Researcher: The nanobody covers a stretch of helices, strands and loops on N-alpha-acetyltransferase 40 from Schizosaccharomyces, where acidic side chains lie beside hydrophobic ones. Numbering runs sequentially along each chain.

The target is: MTDKTKQKWNISDEAYLEKNGLTMEFFSLMENNALKECFALVKENMQCLYENSVLRWDEGEKWREMSMDTLRYVCLYSTERHELVGFMSFEETVEADLPCLYLYELQITMKMRRKGCGSWLMKQLLRIAERRQIPYVFLTVFGKNEQALKFYRQFHFSPHATSPQSKMFRSGKVVHPDYYILYTRV

The starting nanobody is: QVQLVESGGGLVQAGGSLRLSCAASGYTISRFTMGWFRQAPGKEREGVAAMYWVSGSTLYADSVKGRFTISRDKGKNTVYLQMDSLKPEDTATYYCAALISVAGGGSPVQWGQGTQVTVSS

The two are predicted to dock like this:
Amino acid sequence: MTDKTKQKWNISDEAYLEKNGLTMEFFSLMENNALKECFALVKENMQCLYENSVLRWDEGEKWREMSMDTLRYVCLYSTERHELVGFMSFEETVEADLPCLYLYELQITMKMRRKGCGSWLMKQLLRIAERRQIPYVFLTVFGKNEQALKFYRQFHFSPHATSPQSKMFRSGKVVHPDYYILYTRV
Amino acid sequence: QVQLVESGGGLVQAGGSLRLSCAASGYTISRFTMGWFRQAPGKEREGVAAMYWVSGSTLYADSVKGRFTISRDKGKNTVYLQMDSLKPEDTATYYCAALISVAGGGSPVQWGQGTQVTVSS
């Protein structure tokens, strides 16, 4: 039986963190202070996106979602100030009868965007799935979020059969659904 | 493709009861906040009841509190709306809705096709 920590970050993973002055923390059960930081980042990044919801932004319900004991977190901090710069949360579950890791959140601060933080986190998610012999990663993404769609395509995510589909009109115009359910095989 | 299908609508006398069902196909609804909405002719669609997916907490419009109950059957991927003490003003097309939690934010809505409820006086 191999130790779960045997599949720690390889040298290239550590080099990225060192080059960018970052420290990584993994939480199999999220701690209250770290969760507060993640929640603040979500609120900062997402509050304006709840513009026409029947269920308005509800801090209590969002906190309960983020507090689920099935969620695991990988958080990135600046080493000097110990400020959260990004995080992901995911859970081991079953979607459409497929064992998977489900990516629940992937959030990066504005100043760390386009510095590879999101890609680094996604690579770690895929490596965790591989080490745990979990064959799929799933996520749900807003159909209007073109930047996120391009990002996930780089990691070979594609719509699952259960996903709403885009529609192509004879004019050649493509209309995106409100959301996609994306997956990739590890 | 994901679909929500309502059933259980119909014509009922004032004071009567109906139970609406919403069956989801294509994915598991336990990850979604589920809601019931209604739209009467000439009016805007309005929220009637909702059940948050994590806490299981329920929310009701003031006009239906104490008369309507939302519930979920975890094993059957189905959500229900029990409607008691029905009034003519409850007459509407009722829609099931799934509010999708997405990575990166937002709550897009997957709608059902609707089922008619008519309450006669």
């Amino acid at each position: 039986m191999t130790d779960k920590t045997k599949q720690k970050w390889n040298i290239s993973d550590e080099a990225y963190l060192e080059k960018n002055g970052l420290t990584m923390e993994f939480f199999s059960l999220m701690e209250n202070n770290a969760l507060k930081e993640c929640f603040a980042l979500v609120k900062e990044n997402m509050q304006c996106l709840y513009e026409n919801s029947v269920l308005r932004w509800d801090e209590g319900e969002k906190w309960r979602e983020m507090s689920m004991d099935t969620l695991r977190y990988v958080c990135l901090y600046s080493t000097e100030r110990h400020e959260l710069v990004g995080f992901m949360s995911f859970e081991e579950t079953v979607e459409a009868d497929l064992p998977c890791l489900y990516l629940y959140e992937l959030q990066i601060t504005m100043k760390m965007r386009r510095k590879g933080c999101g890609s680094w986190l996604m690579k770690q998610l895929l490596r965790i799935a591989e080490r745990r012999q979990i064959p799929y990663v799933f996520l749900t993404v807003f159909g209007k979020n073109e930047q996120a769609l391009k990002f996930y395509r780089q990691f070979h995510f594609s719509p699952h059969a259960t996903s709403p589909q885009s529609k192509m009109f004879r004019s050649g115009k493509v209309v995106h659904p409100d959301y996609y359910i994306l997956y990739t095989r590890v | 493709q994901v679909q929500l299908v309502e059933s259980g609508g119909g014509l009922v006398q004032a004071g009567g009861s109906l139970r609406l069902s919403c069956a989801a196909s294509g994915y598991t609804i336990s990850r979604f906040t589920m809601g019931w909405f209604r739209q009467a002719p000439g009016k805007e669609r309005e929220g009637v009841a909702a059940m948050y997916w994590v806490s299981g907490s329920t929310l009701y419009a003031d006009s239906v509190k104490g008369r309507f109950t939302i519930s979920r059957d975890k094993g059957k991927n189905t959500v229900y709306l029990q409607m008691d003490s029905l009034k003519p003003e409850d007459t509407a097309t009722y829609y099931c809705a799934a509010l999708i939690s997405v990575a990166g934010g937002g709550s897009p809505v997957q709608w059902g096709q609707g089922t008619q409820v008519t309450v006669s006086s």

Modeller: Every structure and binding effect here is computed, not measured. Each design is compared with its parent, the best so far.

Researcher: In CDR3, Leu99 rests on target Leu55, and Gly104 grazes target Met46, Glu105 and Gln107. In which direction do L99S and G104P push binding?

Modeller: Neither way in the prediction, so the parent stays. Ser99 still meets target Leu55, Pro104 reaches target Ala148, and binder Ala103 gains a backbone hydrogen bond to target Tyr152. Gains may offset the smaller side chain at 99.

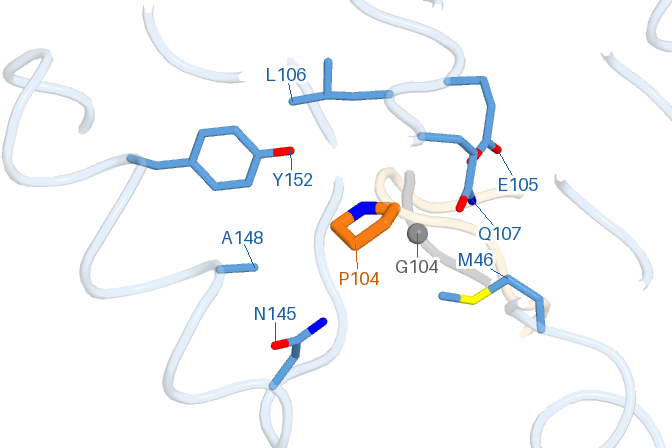
G104P near target Ala148 and Tyr152, with the old side chain gray, the new one orange and target residues blue. Only one of the repeated predictions is pictured each time, with dashes for its possible hydrogen bonds; only those that persist from model to model count as bonds in the text.

Researcher: Are L99F and S101R good or bad news? Leu99 lies against target Leu55, while Ser101 only brushes target Glu65 and Thr140.

Modeller: Good news for predicted binding, and both carry forward. Phe99 covers target Val54 and Leu55. Arg101 forms salt bridges with target Glu65 and Glu105, despite the like charge of target Lys62 nearby. Hydrophobic coverage and charge pairing could both contribute.

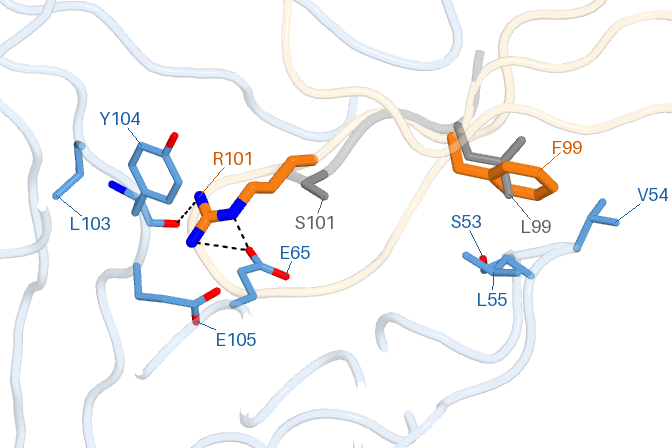
L99F and S101R with target Val54, Leu55, Glu65 and Glu105.

Researcher: Ala103 touches target Leu103 and pairs backbones with target Thr140; Gly104's backbone bonds to target Gln107. How would a binder carrying A103V and G104Q fare?

Modeller: Better in the model, making this the parent. Val103 keeps its contacts and adds target Glu105, Leu106, Val141 and Tyr152, with a backbone bond to Leu106. Gln104 hydrogen-bonds to target Tyr152. Valine probably fills the pocket more fully, though neither change is isolated.

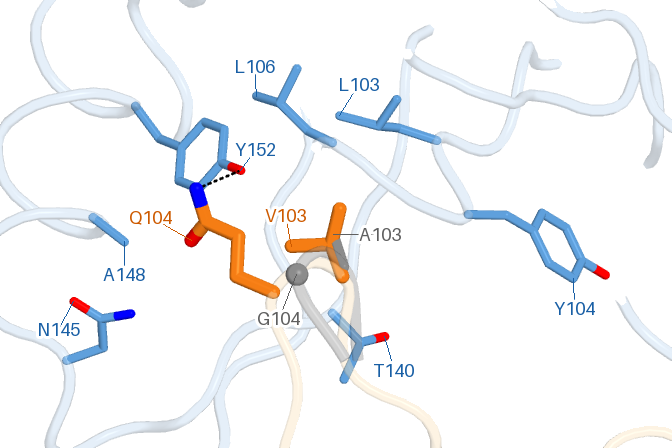
A103V and G104Q with target Leu103, Leu106, Thr140 and Tyr152.

Researcher: Ser55 in CDR2 hydrogen-bonds to target Glu61. Does S55E do anything to binding?

Modeller: Yes, it is predicted to weaken it, so serine stays. Glu55 lies against target Arg64 and loses the bond. It probably suffers from replacing a hydrogen-bond donor with a negative charge near a target carboxylate.

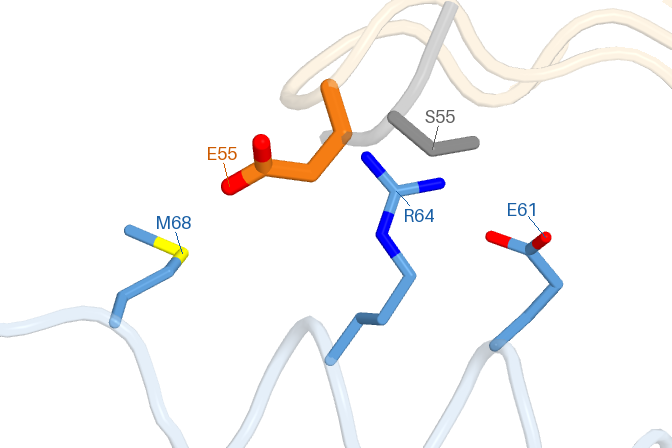
S55E with target Glu61, Arg64 and Met68.

Researcher: Gly105 skims target Met46 and Phe142, and Pro108 sits against target Phe142, Asp178 and Tyr179. Which way do G105L and P108L move binding?

Modeller: Sharply downward in the prediction, and both are dropped. The model finds no reliable placement for the binder. The leucines might crowd the site or reshape CDR3, but there are no contacts to confirm that.

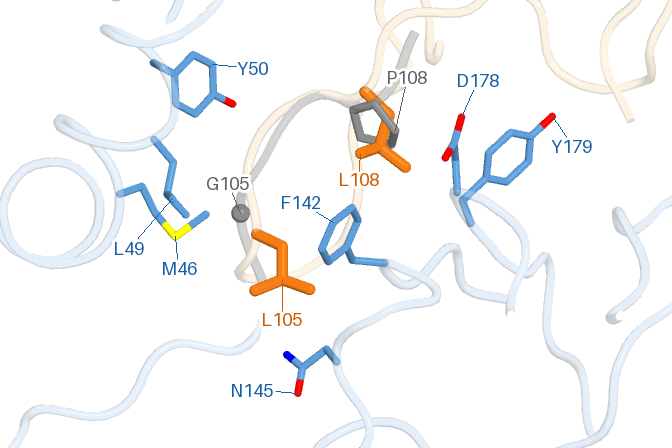
G105L and P108L with target Met46, Phe142, Asp178 and Tyr179.

Researcher: Arg31 in CDR1 forms salt bridges with target Glu91 and Glu95 and bonds to target Tyr104; Gly105 makes only glancing contact. Are R31L and G105H good or bad news?

Modeller: Bad news for modelled binding, so neither is kept. Leu31 has no lasting contact, while His105 meets target Met46 and Leu49. Losing the charge pairing is a plausible cost, although histidine may share the blame.

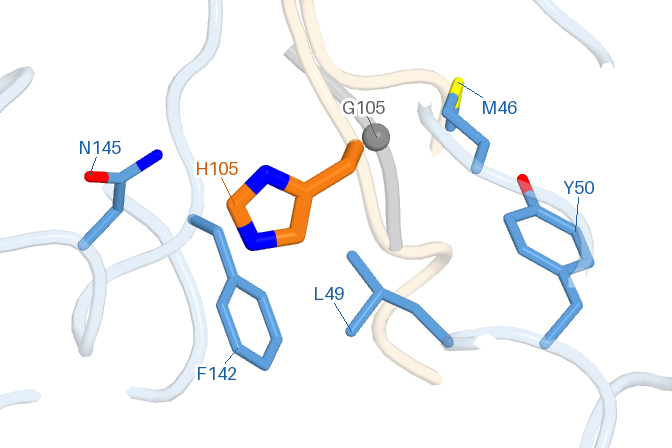
G105H with target Met46, Leu49 and Phe142.

Researcher: Tyr52 bonds to target Asp58 and leans on target Glu61; Gly106 grazes target Met46, Leu49 and Tyr50. How would the binder fare with Y52W and G106A?

Modeller: Likely on par with the parent, which stays. Trp52 gives up the bond but touches target Leu55 and Glu61, and Ala106 settles against target Leu49 and Tyr50. Binder Trp53 loses target Glu65 and Met68, so gains and losses may cancel.

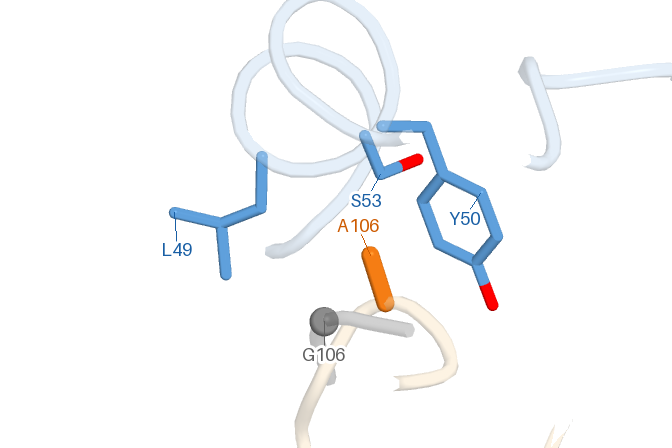
G106A with target Leu49, Tyr50 and Ser53.

Researcher: Val103 sits in the pocket around target Leu103 and Val141, and Gln104 bonds to target Tyr152. Do V103R and Q104L affect binding?

Modeller: Yes, they greatly weaken predicted binding and are discarded. No dependable complex emerges. A long, charged arginine probably fits poorly in that largely hydrophobic pocket, and leucine cannot make glutamine's side-chain bond.

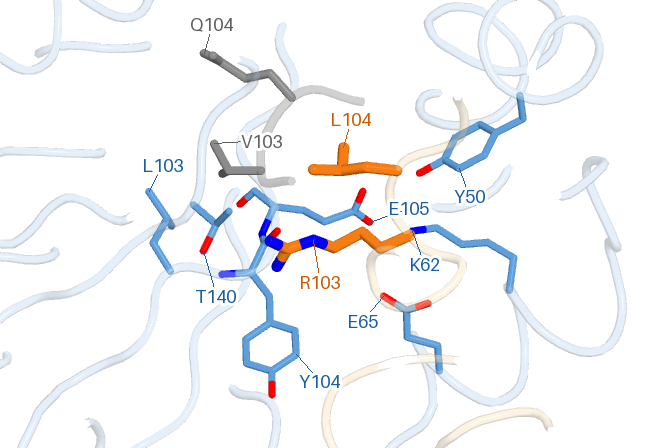
V103R and Q104L laid onto the parent's pose, with target Leu103, Tyr104, Glu105 and Thr140.

Researcher: Ile100 and Pro108 both touch target Tyr179, the proline also meeting target Phe142 and Asp178. Where do I100T and P108L push binding?

Modeller: Far downward in the model, so the parent stands. Again the binder's placement is uncertain. Both designs containing Leu108 fare this way, which casts suspicion on it, though it never appears alone.

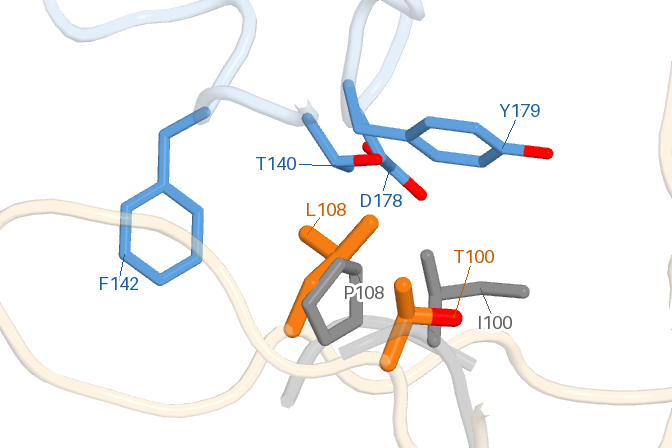
I100T and P108L with target Thr140, Phe142 and Tyr179.

Researcher: Ile100 rests on target Tyr179, while Arg101 pairs with target Glu65 and contacts target Tyr104. What is the news for I100Y and R101W?

Modeller: Very bad, by the prediction; neither carries forward. Tyr100 adds a hydrogen bond to target Tyr179, and Trp101 lies against target Tyr104 and Glu105. The salt bridge is gone, however, and the rings may be too bulky here.

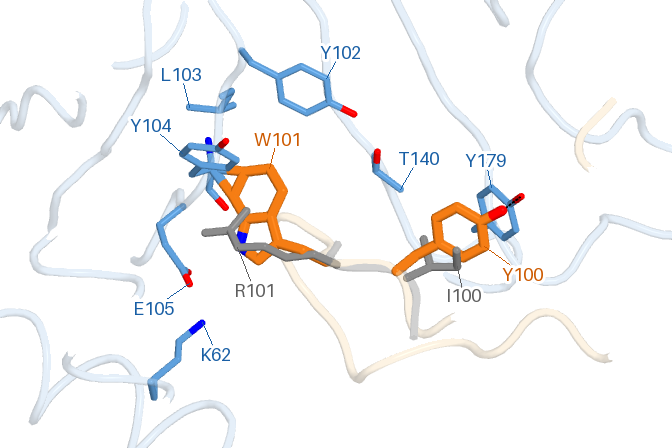
I100Y and R101W with target Tyr104, Glu105 and Tyr179.

Researcher: Binder Val54 touches target Arg64, Glu65 and Met68, and Phe99 covers target Val54 and Leu55. How would a design with V54A and F99S compare?

Modeller: Likely worse than the parent, so it is set aside. Ala54 loses target Arg64, and Ser99 scarcely reaches target Leu55. Reduced packing is a reasonable explanation, but Ser99 appears in an earlier neutral design, so it cannot simply take the blame.

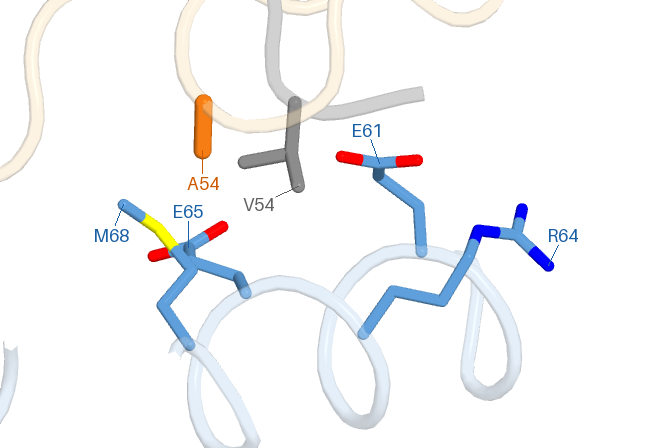
V54A with target Arg64, Glu65 and Met68.

Researcher: Ser57 in CDR2 just brushes target Glu61. Does S57W make any difference?

Modeller: Yes, modelled binding weakens, and serine is retained. Trp57 gains contact with target Arg64, so the contacts don't explain the decline. A large ring may simply suit this charged patch poorly.

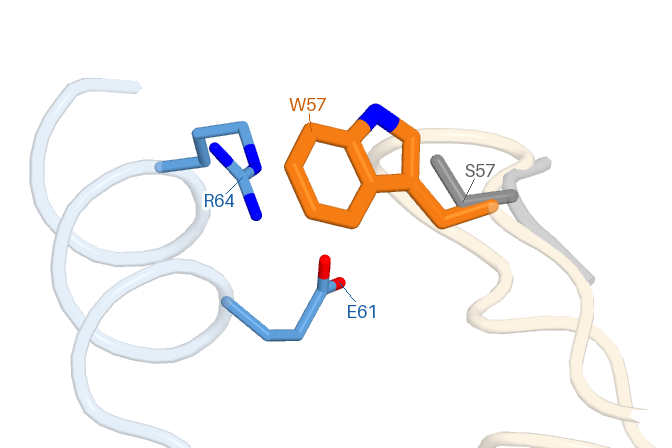
S57W with target Glu61 and Arg64.

Researcher: Tyr27 in CDR1 lies against target Ile181. In which direction does Y27F push binding?

Modeller: Upward in the prediction, giving a new parent. Phe27 has no persistent target contact. Binder Arg101 loses both its closeness to target Lys62 and a bond to target Tyr104's backbone. The effect may be indirect; the contacts offer no clear reason.

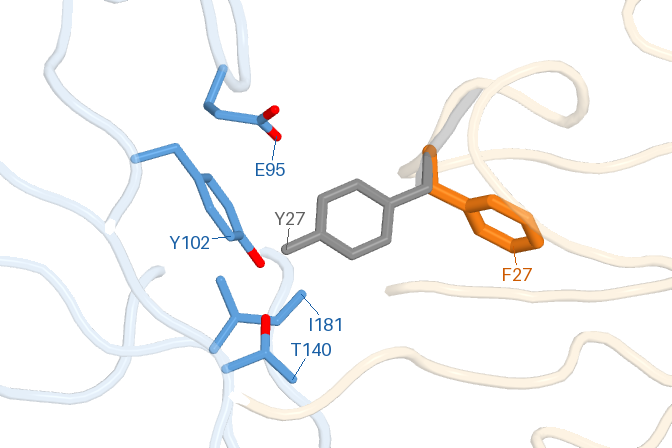
Y27F with target Glu95, Tyr102 and Ile181.

Researcher: Ile29 has no regular target contact, and Pro108 touches target Phe142, Asp178 and Tyr179. Are I29F and P108A good or bad news?

Modeller: Neither, in the model, so the parent stays. Phe29 also makes no lasting contact. Ala108 loses target Asp178 but keeps both aromatic partners, suggesting that a small side chain suffices.

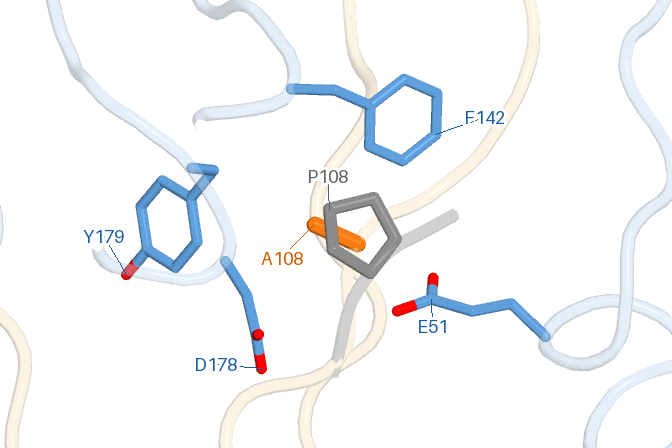
P108A with target Phe142, Asp178 and Tyr179.

Researcher: Ser107 touches target Tyr50, and Pro108 still meets target Phe142, Asp178 and Tyr179. How would the binder fare with S107Y and P108A?

Modeller: Better, by the prediction, and both are kept. Tyr107 spans target Tyr50 and Leu55 and hydrogen-bonds to target Glu65, while Ala108 holds the aromatic pair. Tyrosine's ring and hydroxyl plausibly suit this mixed surface, though S107Y is never tested alone.

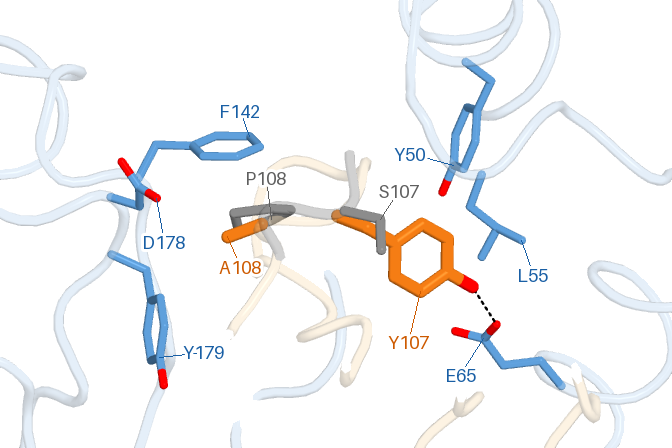
S107Y and P108A with target Tyr50, Leu55, Glu65, Phe142 and Tyr179.

Researcher: Which design is best overall?

Modeller: That last one, carrying Y27F, L99F, S101R, A103V, G104Q, S107Y and P108A. It is predicted to bind far better than the start, with a confidently modelled interface.

Its sequence is: QVQLVESGGGLVQAGGSLRLSCAASGFTISRFTMGWFRQAPGKEREGVAAMYWVSGSTLYADSVKGRFTISRDKGKNTVYLQMDSLKPEDTATYYCAAFIRVVQGGYAVQWGQGTQVTVSS

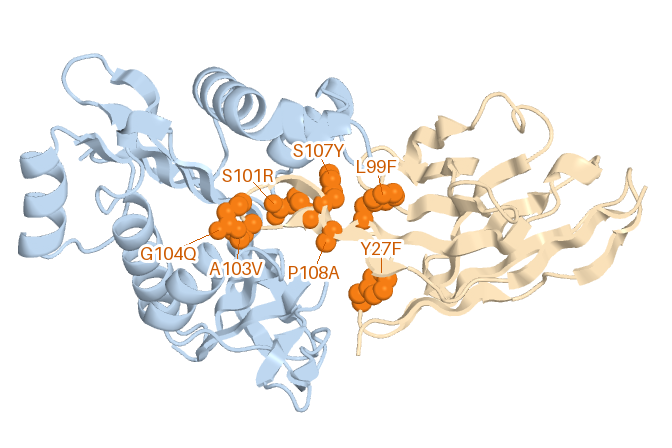
The final complex, with the target pale blue, the binder pale orange and side chains that differ from the start as orange spheres.

Researcher: What does this target want from a binder?

Modeller: The predictions favor an interface led by CDR3. Aromatics at binder positions 99 and 107 cover the patch formed by target Tyr50, Val54 and Leu55. Compact hydrophobic residues suit 100, 102 and 103, with Val103 bonding through its backbone to target Leu106 and Thr140. Proline or alanine fits at 108, against target Phe142 and Tyr179.

For the acidic areas, they favor arginines at binder 31 and 101, facing target Glu91 and Glu65, and serine at 55, bonding to target Glu61. Phenylalanine is preferred at 27, for unclear reasons.

They disfavor glutamate at 55 and tryptophan at 57. Less certainly, because these changes come in pairs, they argue against losing either arginine, shrinking binder Val54, putting a charge at 103, replacing Ile100, or adding bulk at 105 or 108.